# Single replacements in a minibinder against a thiazole monophosphate biosynthesis protein

The target was a 4-methyl-5(B-hydroxyethyl)-thiazole monophosphate biosynthesis protein from Mycoplasmatota.

Target sequence: MKILVLVHNHFNDIELGTTLAILSKWPSISKITIYNPDSTIKQVVGQCNVLKLDVEHTFNFDEYDAIFIPGGKGAQTLRKDTKSIEIIKKFRANKQKYIFAICDAPNVLYENKIIDDNISYSSYPIDTPFLFGAKRTEALATVDGNIVTGRSPYATFEFAFKILETLFKNNLEEVAKYKKALKGE

Starting binder: NLLNPEERADKLEMLRKALATLIEDAAEENKGGPPSPRQKENIRMARELIEKVERGEARDQTF

Predicted starting complex, target first:
């Protein structure tokens, strides 16, 4: 399982850092690539100015099984980034590929018709409820087929484990054991 | 915190595009007939928020 992380400056540090830490310890996740399409950006910095990640600017689309989009103020840049939106649309058009989005990122996906009114999703409740999809939920995390969404930075743990459960449906006992270990149980 | 001038300009651009889309989608779905009550309410909310942002009263809502 190989995951592309599409990220912008001022990403939410909790959402990106915690999700990647949880996913990176799973044995079947063999590659995680931090990506931004703008070749002038060498590094992205979280909205707290604490986490800094080098980014790649090219990838082989057929190599990756999933795309992950964190939220934060970076979602405002995502809204204006037509190259990034087209990449996510390309993942959405392939039913074998997964989409993971959290916080304000799912709102951007709905606004661009990547999520439509037939798809259930979680998102951050921003001040534009008239732009929310008909099946938006109040849940911390929502799974709809190959699309996993999270509500907020606080939802990140539930979101990350919904990702693992969705990717590894034949290993749910192992996912549950990992979750218990992370809780110190 | 109130939006700064650049954040306000960006939000207005997004909201004006969203309002245009709401109006166009309503016209297409109704084949030129009037908007539904839900469509009318969404258009009204979008206009009200645009006015609030234009007055400098909008706050940063993103996490």
């Amino acid at each position: 399982m190989k995951i592309l992380v599409l990220v912008h400056n001022h990403f939410n540090d909790i959402e990106l850092g915690t999700t990647l830490a949880i996913l990176s310890k799973w044995p079947s996740i063999s590659k995680i690539t931090i990506y931004n399409p703008d070749s002038t950006i060498k590094q992205v910095v979280g909205q707290c100015n604490v986490l800094k990640l080098d980014v790649e600017h090219t990838f082989n689309f057929d190599e990756y099984d999933a795309i992950f989009i964190p939220g934060g103020k970076g979602a405002q840049t995502l809204r204006k980034d037509t190259k990034s939106i087209e990449i996510i649309k390309k993942f959405r058009a392939n039913k074998q590929k997964y989409i993971f989005a959290i916080c304000d990122a799912p709102n951007v996906l709905y606004e661009n018709k990547i999520i439509d009114d037939n798809i259930s999703y979680s998102s951050y409740p921003i001040d534009t409820p008239f732009l929310f999809g008909a099946k938006r939920t109040e849940a911390l995390a929502t799974v709809d087929g190959n699309i996993v969404t999270g509500r907020s930075p606080y939802a990140t743990f539930e979101f990350a484990f919904k990702i693992l459960e969705t990717l590894f449906k034949n290993n749910l006992e192992e996912v549950a054991k990992y979750k218990k270990a992370l809780k110190g149980e | 915190n109130l939006l700064n001038p650049e954040e306000r300009a960006d939000k207005l651009e997004m909201l004006r595009k969203a309002l245009a889309t709401l109006i166009e989608d309503a016209a297409e779905e109704n084949k030129g007939g009037p908007p539904s009550p839900r469509q009318k309410e969404n258009i009204r909310m979008a206009r009200e928020l645009i006015e609030k942002v234009e007055r400098g009263e909008a706050r940063d809502q993103t996490f």

All structures and outcomes below were predicted by computation, and none was measured.

## Round 1: E7D

Binder residue E7, in helix 1, only grazed the target's K73. Shortening it to aspartate was predicted to be neutral, and the starting design remained the current lead. D7 formed a salt bridge with K73, but glutamate also did so in later models, suggesting that either acid could serve.

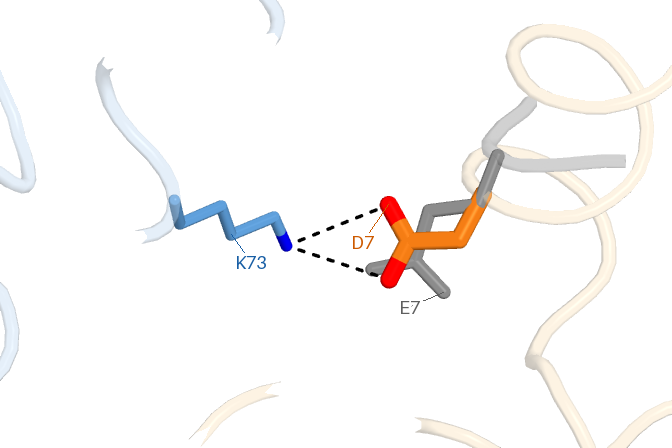
E7D beside target K73, with the old side chain in gray, the new one in orange and target residues in blue. These views use one predicted model apiece and draw its polar contacts as dashes; the text goes by what most predictions agree on, which may be fewer bonds.

## Round 2: M14W

M14, in helix 1, made slight contact with the target's R79, T128 and L131. With tryptophan, predicted affinity rose, and this variant became the current lead. W14 rested against all of these residues and reached target E111 too. The broad indole ring probably covered a surface that methionine had left loosely filled.

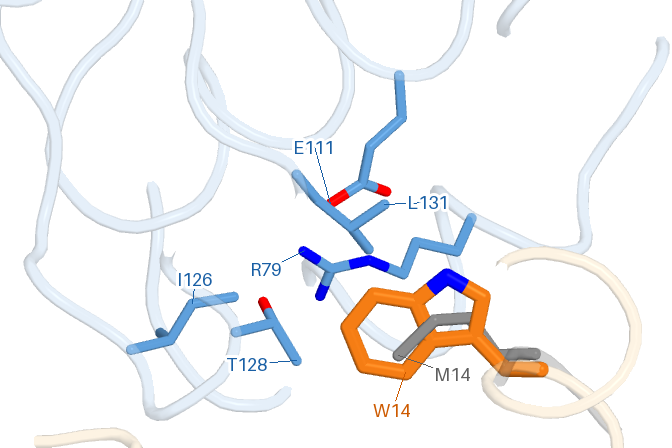
M14W with target R79, E111, I126, T128 and L131.

## Round 3: K11H

K11, in helix 1, formed a salt bridge with the target's D127. Histidine in its place was predicted to be strongly deleterious and was discarded. H11 only brushed D127. Being shorter and mostly uncharged, it presumably could not reproduce the ion pair.

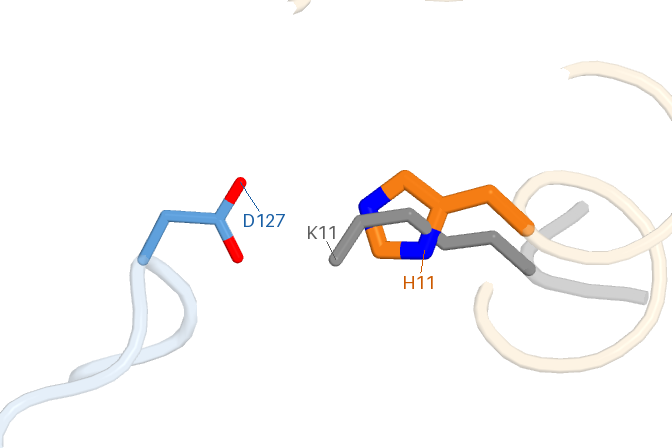
K11H with target D127.

## Round 4: K11E

The lysine paired with target D127 was next changed to glutamate. The modelled interface deteriorated sharply, so K11 stayed. E11 had no lasting contact with the target, and the binder's R59 paired with D127 instead. Binder M45 gained contact with target P129, but the binder-to-target salt bridges E7–K73 and D10–K80 disappeared, as did the contact of W14 with T128. Repulsion between E11 and D127 may have shifted helix 1.

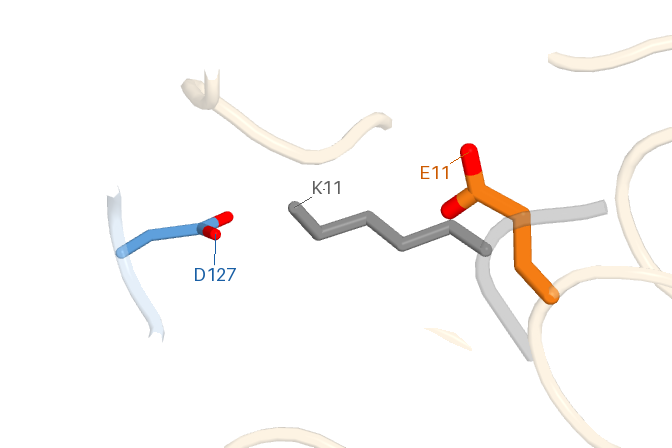
K11E with target D127.

## Round 5: L22F

L22, in helix 1, lay against the target's F130. Predicted affinity fell steeply with phenylalanine, which was not retained. The binder could no longer be placed reliably on the target, leaving no contacts to interpret. The ring may have been a poor fit for a space suited to leucine.

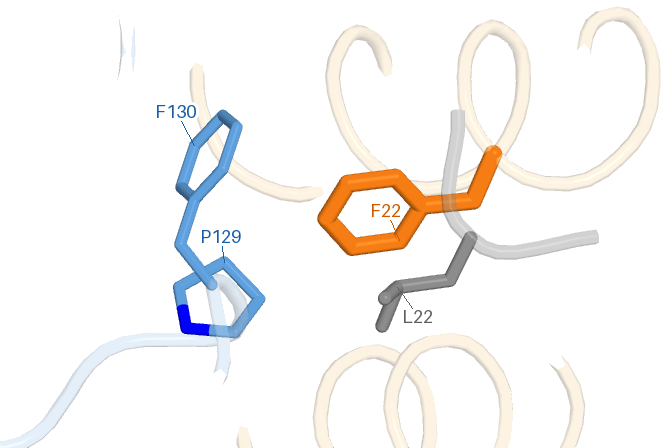
L22F with target P129 and F130.

## Round 6: F63I

F63, at the end of the binder's C-terminal loop, sat against the target's Y124 and P153. Isoleucine here was predicted to be beneficial and joined W14 in the current lead. I63 kept those contacts, and its backbone hydrogen-bonded to target N12 and Q47. The smaller hydrophobic side chain may have let the chain end settle closer to these polar groups.

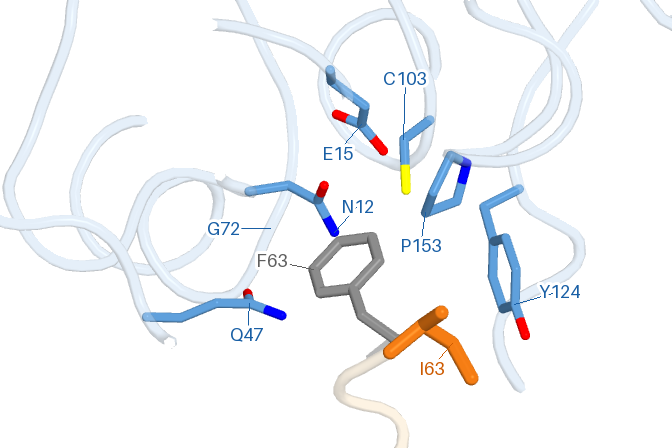
F63I among target N12, E15, Q47, G72, C103, Y124 and P153.

## Round 7: M45F

M45, in helix 2, leaned on the target's F130. Its replacement with phenylalanine was expected to hurt and was dropped. F45 still met F130, and binder W14 regained contact with target E111, but the I63 backbone lost its hydrogen bond to target N12. These changes offered no clear explanation, although flexible methionine may fit around F130 more easily than a rigid ring.

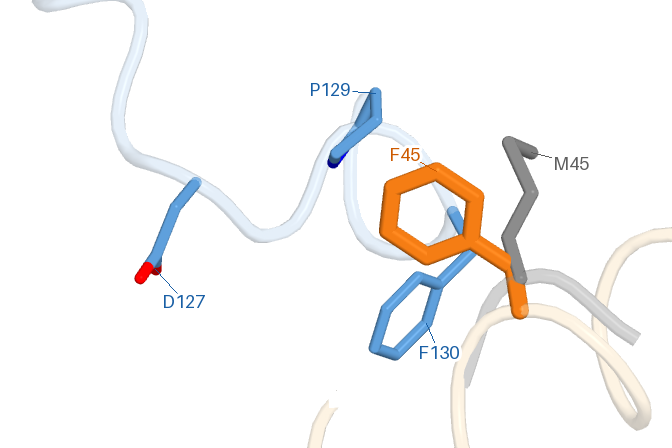
M45F with target D127, P129 and F130.

## Round 8: L22P

In the current lead, L22 only lightly touched the target's F130 and L131. With proline, the modelled interface deteriorated, and leucine was kept. P22 had no persistent target contact, though binder Q61 picked up target I126. Proline lacks the backbone NH needed within a helix and probably disturbed helix 1. Together with round 5, this suggested that both shape and helix compatibility mattered here.

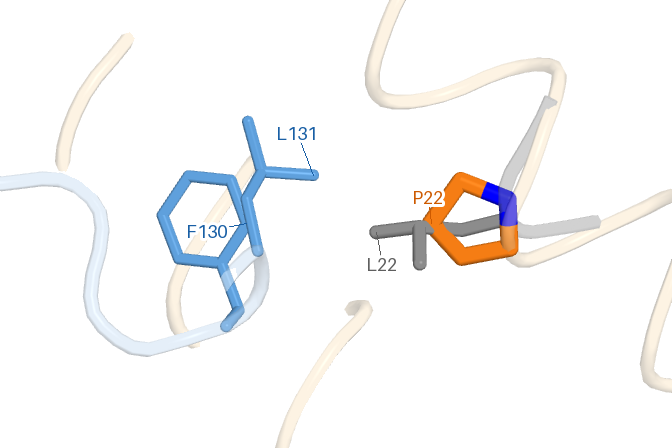
L22P with target F130 and L131.

## Round 9: K11R

K11, the salt-bridge partner of target D127, was replaced with arginine. Predicted affinity fell, though less than with histidine or glutamate, and lysine again stayed. R11 preserved the bridge, while binder Q61 gained target I126 and the I63 backbone lost its bond to target N12. Positive charge thus appeared important but insufficient, perhaps because the bulkier guanidinium group fitted less well.

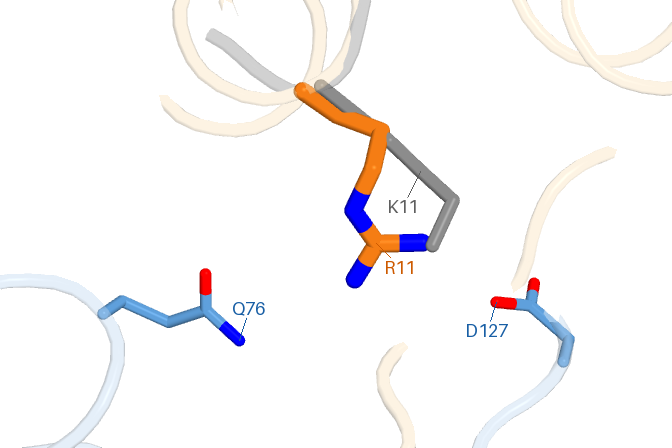
K11R with target Q76 and D127.

## Round 10: L15Q

L15, in helix 1, made only marginal contact with the target's T128 and F130. Glutamine was predicted to be highly deleterious and was not adopted. Q15 skimmed T128 and lost F130, while binder W14 regained target E111. So small a change in contacts hardly accounted for the result. A polar amide may have been costly beside F130, or may have weakened the binder's own core.

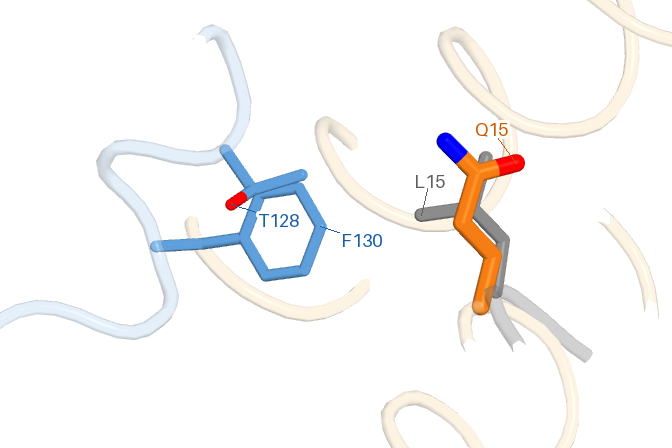
L15Q with target T128 and F130.

## Round 11: R59Y

R59, in the C-terminal loop, had no consistent contact with the target. The modelled interface improved with tyrosine, which was carried forward alongside W14 and I63. Y59 itself only grazed target D127. Elsewhere, binder L22 settled against L131, R38 formed a salt bridge with D117, and Q61 met I126. The benefit was probably indirect, possibly through the positioning of the loop.

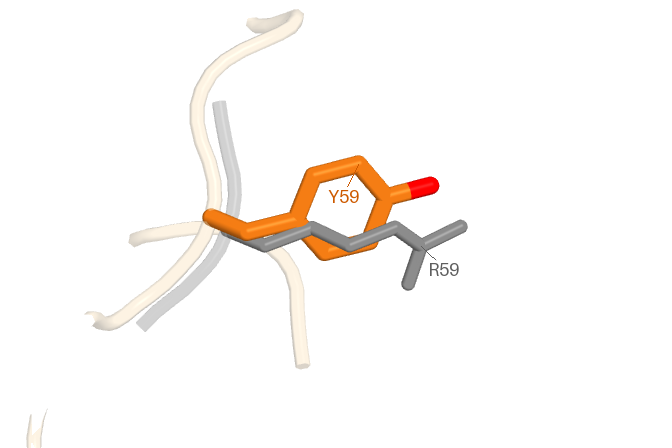
R59Y, with no target residue near enough to be drawn.

## Round 12: R38K

R38, in helix 2, paired with the target's D117 and lay against A134. Predicted affinity was essentially unchanged with lysine, and the current lead stood. K38 held neither contact, which implied that they contributed little and that the D117 bridge was unlikely to explain the gain in round 11.

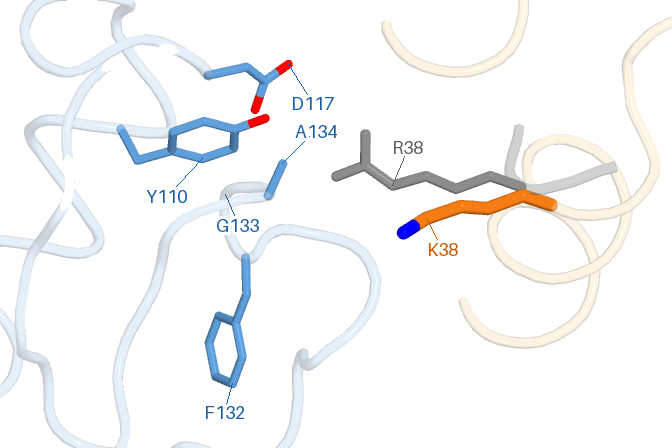
R38K with target Y110, D117, F132, G133 and A134.

## Round 13: E24Q

E24, in helix 1, did not engage the target. Glutamine was expected neither to help nor to hurt, so E24 remained. Q24 likewise stayed clear of the target. The bridge from binder R38 to target D117 vanished, again suggesting that it was dispensable.

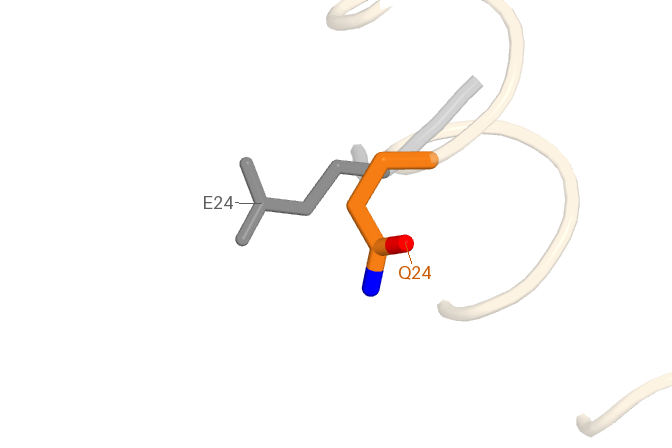
E24Q, with no target residue within drawing range.

## Round 14: N42I

N42, in helix 2, rested against the target's F130. Isoleucine was predicted to be deleterious and was set aside. I42 kept the F130 contact, and binder R38 lost its bridge to target D117. That loss had been tolerated in the previous two rounds, so the contacts left the result unexplained. A β-branched side chain may have fitted this site poorly.

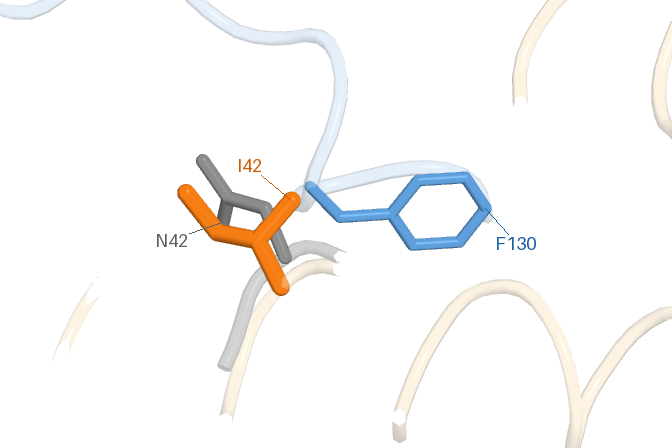
N42I with target F130.

## Round 15: L49P

L49, in helix 2, contacted the target's D127 and F130. Predicted affinity fell sharply with proline, and the current lead was unchanged. P49 retained F130 but not D127, and binder Q61 lost target I126. Proline probably distorted the helix as well as removing leucine's reach.

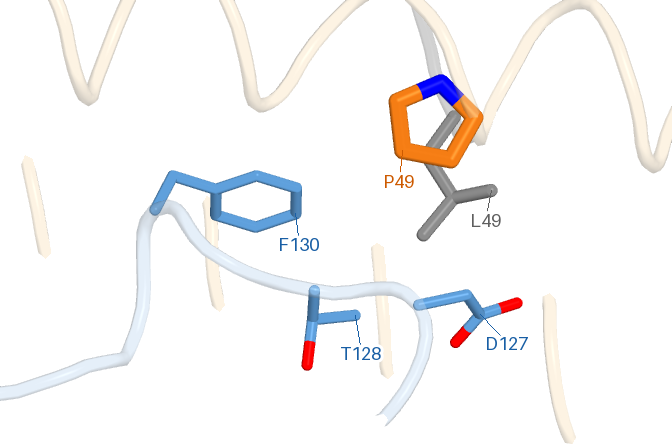
L49P with target D127, T128 and F130.

## Final design

The best design carried M14W/R59Y/F63I. Its predicted affinity was far above that of the starting binder, and its interface was modelled with confidence.

Final binder: NLLNPEERADKLEWLRKALATLIEDAAEENKGGPPSPRQKENIRMARELIEKVERGEAYDQTI

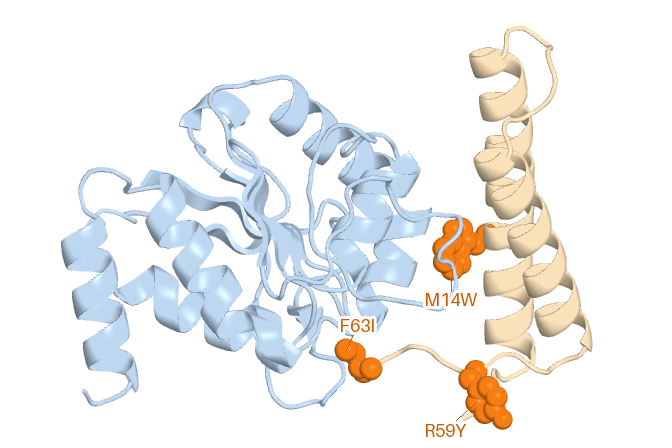
The final complex, with the target in pale blue, the binder in pale orange and side chains that differ from the start as orange spheres.

## What the predictions favored

The modelled interface centered on the target's D127–L131 loop. Binder L15, N42, M45, A46 and L49 surrounded F130, while A18 and L22 covered L131. The predictions favored leucine at 15, 22 and 49, methionine at 45 and asparagine at 42. They also favored a large aromatic at 14, where tryptophan spanned target R79, E111, T128 and L131.

The preferred partner for target D127 was lysine at 11, ahead even of arginine. Binder E7, D10 and D25 paired with target K73, K80 and K113, although only position 7 was varied, and it accepted either acid. In the C-terminal loop, the predictions favored tyrosine at 59 and a compact hydrophobic residue at 63, against target Y124 and P153. Positions 24 and 38 tolerated conservative replacements.

The predictions disfavored losing the positive charge at 11, a polar side chain at 15, and proline at 22 or 49. Added hydrophobic bulk around F130, as phenylalanine at 22 or 45 or isoleucine at 42, was also expected to hurt.